Client: How does an antibody grip a site that mixes exposed loop backbone, greasy side chains and a lysine-bearing helix? Burying those polar groups strips away their water, so they need new partners.

The target is a DUF3277 family protein: MARGSVHVYSFKNVICAIGSHMPSGFAADNCITITEQGDGITDEAGADGEVVVSNSDDPRYEVKMNFKYGSKTNAVLRKYYNLQKQSTGGYFFPLMIRDLGDNPQFTASKAWVSKPAPIVYGAKGGDQEWTIRCVGEFAPE

The starting antibody Fv is: VH: QITLKESGPTLVKPTQTLTLTCTFSGFSQDDDGVQDSWIRQPPGKALEWLALIQSEGNKMNNPSLKSRLTVTKDTSKNQVVLTMTNMDPVDTATYYCARGDYTIGFEYWGQGTLVTVSS VL: DIQMTQSPSSLSTSVGDRVTITCRASQGIFDELAWYQQKPGKAPKLLIYEASTLHSGVASRFSGSGSGTDFTFTISSLQPEDVATYFCQQRWTLPLTFGQGTKLEIK

Co-folded model of the target and the binder:
Amino acid sequence: MARGSVHVYSFKNVICAIGSHMPSGFAADNCITITEQGDGITDEAGADGEVVVSNSDDPRYEVKMNFKYGSKTNAVLRKYYNLQKQSTGGYFFPLMIRDLGDNPQFTASKAWVSKPAPIVYGAKGGDQEWTIRCVGEFAPE
Amino acid sequence: QITLKESGPTLVKPTQTLTLTCTFSGFSQDDDGVQDSWIRQPPGKALEWLALIQSEGNKMNNPSLKSRLTVTKDTSKNQVVLTMTNMDPVDTATYYCARGDYTIGFEYWGQGTLVTVSS
Amino acid sequence: DIQMTQSPSSLSTSVGDRVTITCRASQGIFDELAWYQQKPGKAPKLLIYEASTLHSGVASRFSGSGSGTDFTFTISSLQPEDVATYFCQQRWTLPLTFGQGTKLEIK
């Protein structure tokens, strides 16, 4: 478990946009996981035994998404990853994830693929996990 | 041959709710990566994208119209339905449905239906 | 939202002339731009996608170029049937947005 909070989304309740693409073909019930990259609120002992509390303001998140091998979303994310590798000024796409259940809406103005799904040659591959990092926020409750 | 056709009222009074139906013929709405949209064009003005819905039911409305819009899909009838509440004379426009995929853009368009909002 | 600005807003020229229309995005959209033709009373018709790729069945006199924020649409030799309004559209992010259009006429 990352030190920050973790949010898990079910494909039955999620609305998602990767740029202008709304994905389909999610591989599992808990298809999207959003993990805060900061430490959240931490404490540590002070010089004289006092507890020091600090708050991380790191606005970064890690978003993992799982798609079936045949999902066209894999091609979209692969295109974006390849554009990132070719770009000298950075390549970022917007990301929106809304849960019709209890999780708050998540938005990111700057997202990028940090770990692509592996390329498997030959026989049909399994589920495809994409790791996206972003600068984002959850909407106020 | 793939075709799209819009249907619904052509005259609506202010404050009423508009319901438009787009009917698809000659292809499946279940194709992965396909996004169906509603787009309007006021007389003499630019096209404005209203909403989209894709094959598994994921959808998004134009934020400028917020909660006024609802888009739904009925795969058994090959239909996409737009509902727009609280109509106003500024909403007078030709309303199109269109199908695109994630790279090509809006490849297929309906003929459009003019909706006039007046007393 | 990404604003799409076209230039010129209207254009009148002769059959056989080269026509150039430009489109500018308010922020980078890479190659995620489409060009449409709309004749009076008709729905738009897709001509070009991914900035430069000709859609199937579109005449070779139409072409597109550009990336990032600046895009150009060209008709190499204007034909009488090309009288229409032309507009660009970005597909990089939602909401999808269109240029205001360029009305093309023949002198």

Consultant: Every structure and binding effect here is computed, and none is measured. Binder residues carry HC or LC, for heavy or light chain, and all others are the target's. Numbering runs sequentially along each chain. Each step is compared with the parent, the best design so far.

Client: Is the LC T93->F variant going to bind worse?

Consultant: Yes, it is predicted to. This CDR-L3 threonine rests against target P94. With phenylalanine, no reliable pose emerges, perhaps because the ring needs too much room. Threonine stays.

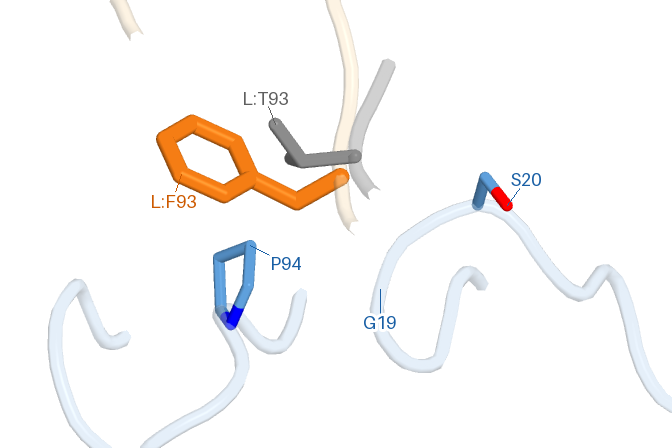
LC T93->F near target G19, S20 and P94, with the old side chain gray, the new one orange and target residues blue. Only one of the repeated predictions is pictured each time, with dashes for its possible hydrogen bonds; a bond that most other predictions lack is treated as absent in the text.

Client: Tell me whether HC T103->D affects binding.

Consultant: It doesn't appear to in the predictions. Neither residue makes a lasting target contact from this CDR-H3 position, and the parent is kept.

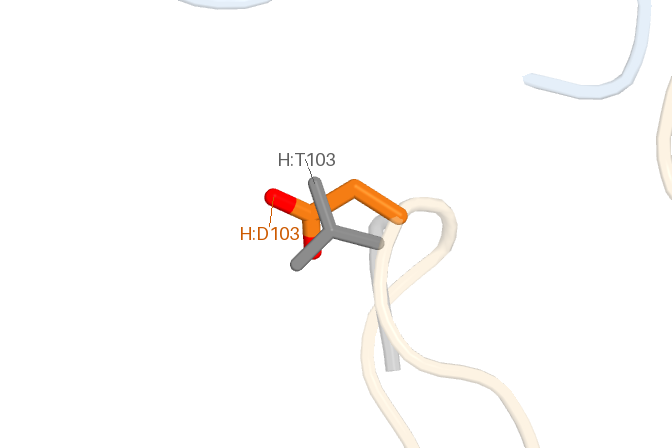
HC T103->D, with no target residue close enough to draw.

Client: Identify the impact of LC R91->Q.

Consultant: Predicted binding strength is unaffected. Both residues hydrogen-bond to target S20 through their own backbone, which probably explains why the side chain matters little. Arginine stays.

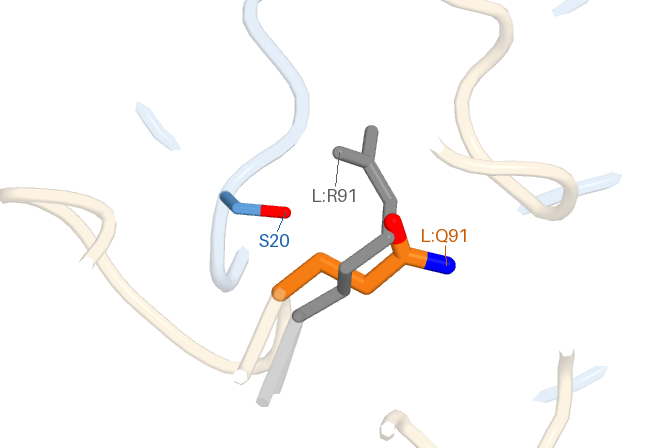
LC R91->Q beside target S20.

Client: Is LC F30->Y a gain-of-affinity edit?

Consultant: Yes, predicted affinity improves. The CDR-L1 ring still lies against target Y91, and its new hydroxyl hydrogen-bonds to the backbone of target F92. That bond seems to outweigh two losses: the LC D31 salt bridge to target K79, and LC W92 packing against target Y80. This becomes the parent.

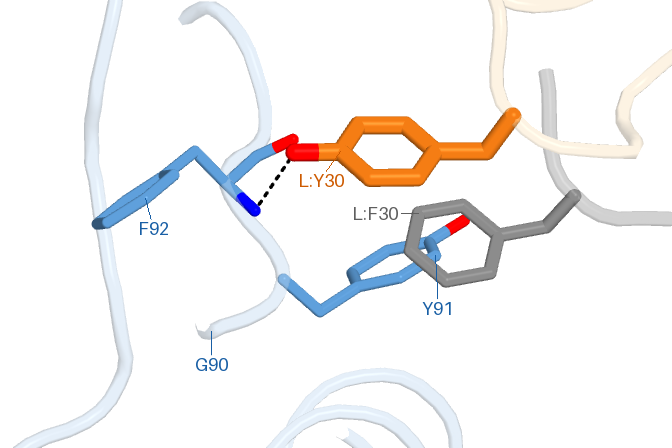
LC F30->Y with target G90, Y91 and F92.

Client: State how LC D31->L alters the interaction.

Consultant: The modelled interaction is greatly diminished. The aspartate has no steady contact in this parent, and the leucine variant cannot be placed with confidence, so contacts don't explain the drop. Aspartate stays.

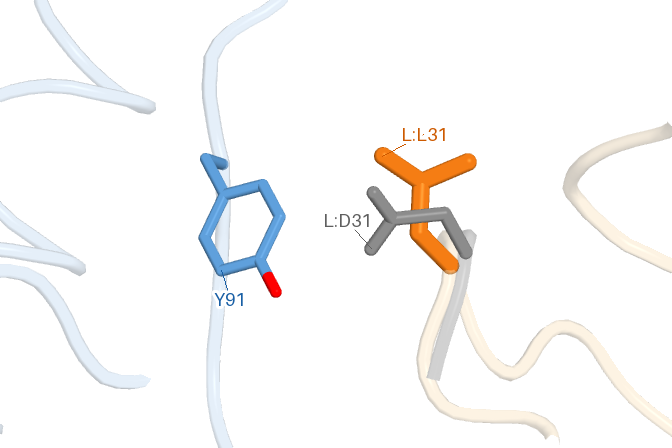
LC D31->L near target Y91, with the variant laid onto the parent's pose.

Client: What verdict would you give HC M60->F?

Consultant: Very unfavourable; predicted binding falls sharply. The CDR-H2 methionine nestles against target M22. Phenylalanine meets target M96 instead, and HC Q35 loses its hydrogen bond to the M22 backbone. A rigid ring may fit poorly where a flexible chain can adapt. The edit is dropped.

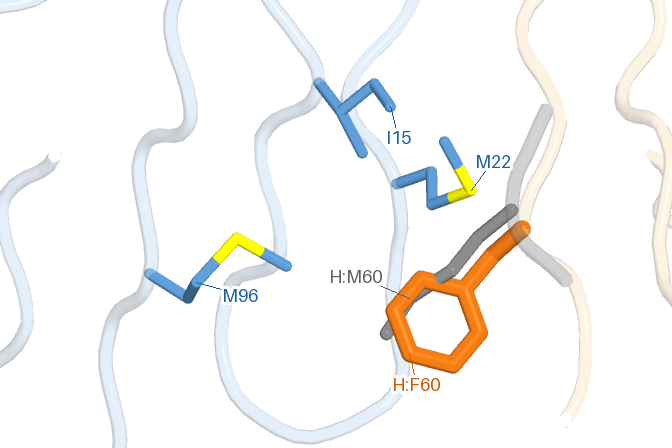
HC M60->F among target I15, M22 and M96.

Client: Will LC E50->D bind worse?

Consultant: No, it is expected to bind about equally. Either acid forms a salt bridge from CDR-L2 to K79 on the target helix, suggesting that its length is not critical. Glutamate stays.

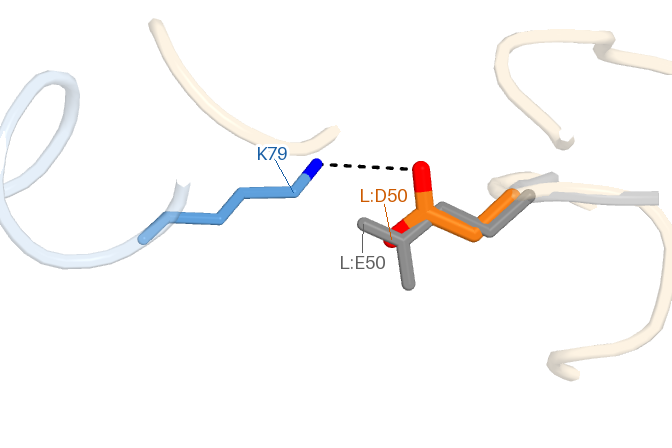
LC E50->D beside target K79.

Client: Does LC W92->Y affect binding?

Consultant: It seems to: predicted binding improves. Tryptophan touches target P94 and shares a backbone-to-backbone hydrogen bond with target S20. Tyrosine instead bonds to the backbone of target F92 and lies against F93 and P94, although LC E32 loses its salt bridge to target K79. A smaller ring with a polar tip apparently suits this loop's mix of greasy side chains and available backbone. This is the new parent.

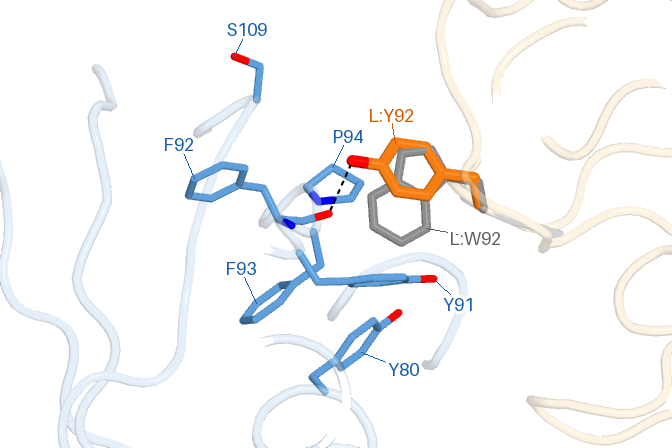
LC W92->Y with target Y80, Y91, F92, F93, P94 and S109.

Client: What is the impact of HC L52->I?

Consultant: Computed binding strength is essentially unchanged. Both isomers offer target M22 a hydrophobic surface. HC Q54 gains contact with target S24 and HC N58 bonds to the target P23 backbone, while HC Q35 loses its bond to the target S20 backbone. These shifts may cancel. Leucine stays.

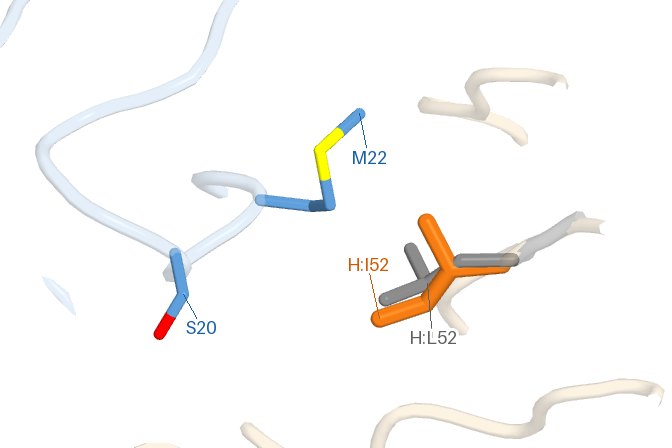
HC L52->I near target S20 and M22.

Client: Do HC Q35->A, HC E56->S and LC Y92->F together gain affinity?

Consultant: No, they reduce predicted affinity. Alanine gives up hydrogen bonds to the backbone of target S20 and M22. Serine loses the bond to the target G25 backbone and only grazes S24. Phenylalanine keeps the ring packing but exchanges the bond to target F92 for a backbone one with S20.

Elsewhere, HC D32 gains a bond to target S71, HC N58 gains one to P23, and HC Q54 switches from P23 to M22. Losing side chains that bond to target backbone plausibly costs more, though no single edit can be blamed. The parent stands.

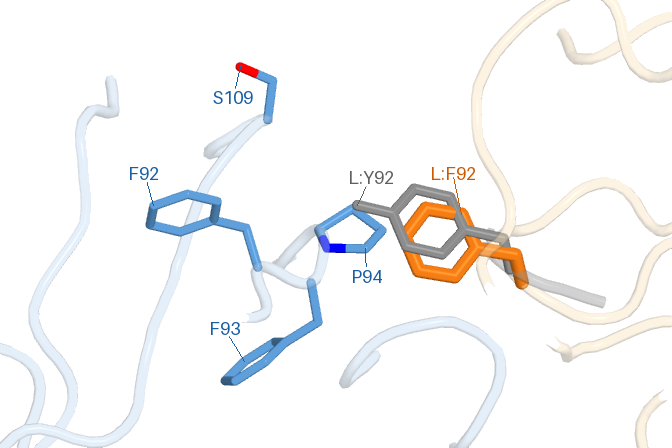
LC Y92->F with target F92, F93, P94 and S109.

Client: How does LC L94->K alter the interaction?

Consultant: It is predicted to be much weaker. Leucine sits against target S20 and M22, whereas the lysine variant finds no dependable pose. Burying an unpaired charge beside methionine is a likely penalty. Leucine stays.

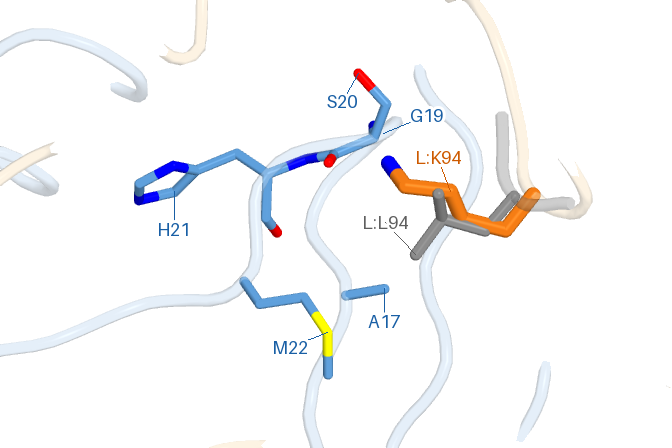
LC L94->K laid onto the parent's pose, near target A17, G19, S20, H21 and M22.

Client: Your verdict on HC D32->L, LC Y30->P and LC L96->D together?

Consultant: Strongly unfavourable; modelled binding drops and the pose changes. In the parent, HC D32 hydrogen-bonds to target S24 and the K72 backbone, LC Y30 engages target Y91 and F92, and LC L96 brushes target S20. Afterwards, HC L32 lies against target P94 and S109, LC P30 meets target A75, and LC D96 has no stable partner. Removing polar anchors from both chains may let the binder shift, but the edits cannot be separated. None is kept.

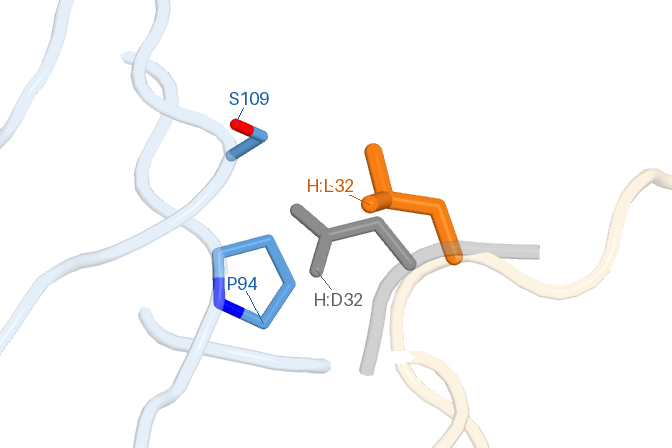
HC D32->L near target P94 and S109, with the parent laid onto the new pose.

Client: Is a variant with HC Q54->N, HC K59->T and HC T103->D going to bind worse?

Consultant: No, better, by prediction. HC Q54 touches target M22 and bonds to the P23 backbone, while the shorter asparagine bonds to the backbone of both. HC T59, like the lysine, only skims target I15 and M22, and now also R98. HC T103 scarcely reaches target K79, but aspartate forms a salt bridge with it. HC D32 also gains packing against target S71, and HC M60 against target M96.

The new polar pairings plausibly help, but no edit earns the credit alone, and HC T103->D by itself is neutral in an earlier parent. All three carry forward.

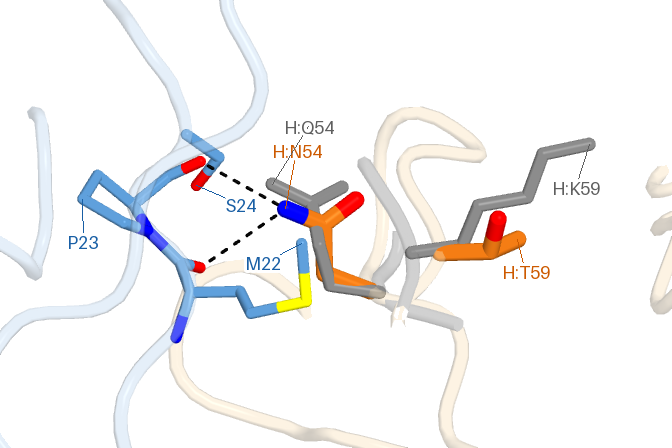
HC Q54->N and HC K59->T with target M22, P23 and S24.

Client: Tell me whether LC L94->F changes binding.

Consultant: Not appreciably, in the predictions. Leucine contacts target S20, and phenylalanine spreads across A17, S20 and M22. HC N54 also gains packing against target M22, and the HC Y102 backbone bonds to target S20. Why the added contacts bring no gain is unclear. Leucine stays.

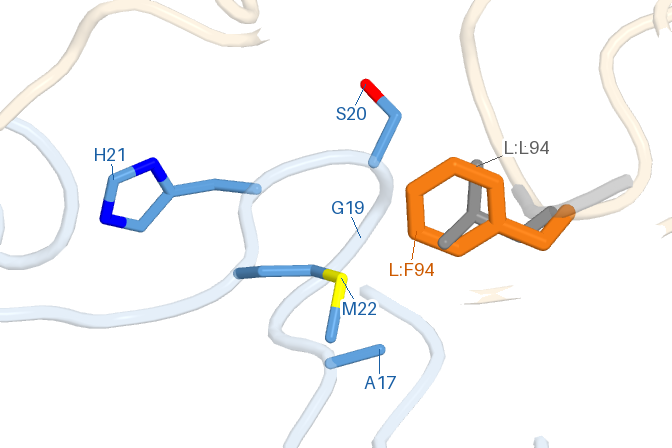
LC L94->F near target A17, G19, S20, H21 and M22.

Client: Identify the combined impact of HC N54->L, HC N58->M and LC Y30->F.

Consultant: Predicted binding strength decreases steeply. HC L54 touches target M22 but cannot make asparagine's bonds to the M22 and P23 backbone. HC M58 trades glancing contact with those residues for packing against target I15. LC F30 keeps target Y91 but loses the bond to F92. HC D32 also loses its bond to target S24 and its packing against S71, and HC Q35 its bond to target S20. Greasy contact seems a poor replacement for these hydrogen bonds, though each edit's share is unknown. The parent is kept.

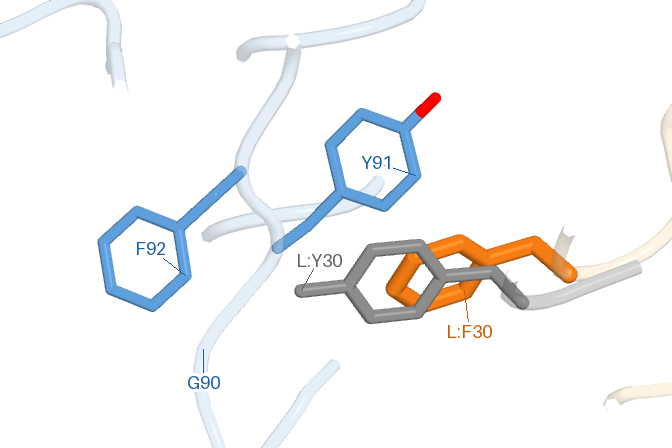
LC Y30->F with target G90, Y91 and F92.

Client: Which design is best overall?

Consultant: The one carrying LC F30->Y, LC W92->Y, HC Q54->N, HC K59->T and HC T103->D. It is predicted to bind far better than the start, with a confidently modelled interface.

Its sequence is: VH: QITLKESGPTLVKPTQTLTLTCTFSGFSQDDDGVQDSWIRQPPGKALEWLALINSEGNTMNNPSLKSRLTVTKDTSKNQVVLTMTNMDPVDTATYYCARGDYDIGFEYWGQGTLVTVSS VL: DIQMTQSPSSLSTSVGDRVTITCRASQGIYDELAWYQQKPGKAPKLLIYEASTLHSGVASRFSGSGSGTDFTFTISSLQPEDVATYFCQQRYTLPLTFGQGTKLEIK

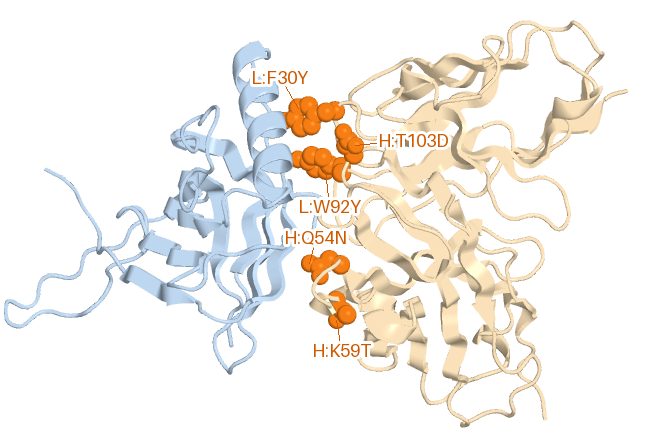
The whole final complex, with the target pale blue, the binder pale orange and side chains that differ from the start as orange spheres.

Client: What does this target want from a binder?

Consultant: The predictions favor side chains that hydrogen-bond to its loop backbone. Tyrosines at LC 30 and LC 92 both reach target F92 while packing against its neighbours. HC Q35, HC N54 and HC E56 serve the target loop from S20 to G25, with HC D32 bridging S24 and K72.

They also favor aliphatic or flexible hydrophobic residues at HC 52 and HC 60 around target M22, leucine or phenylalanine at LC 94, and acids at LC 50 and HC 103 facing target K79. They disfavor phenylalanine at HC 60 or LC 93, lysine at LC 94, leucine at LC 31, and combinations that strip the target's backbone of its hydrogen-bonding partners.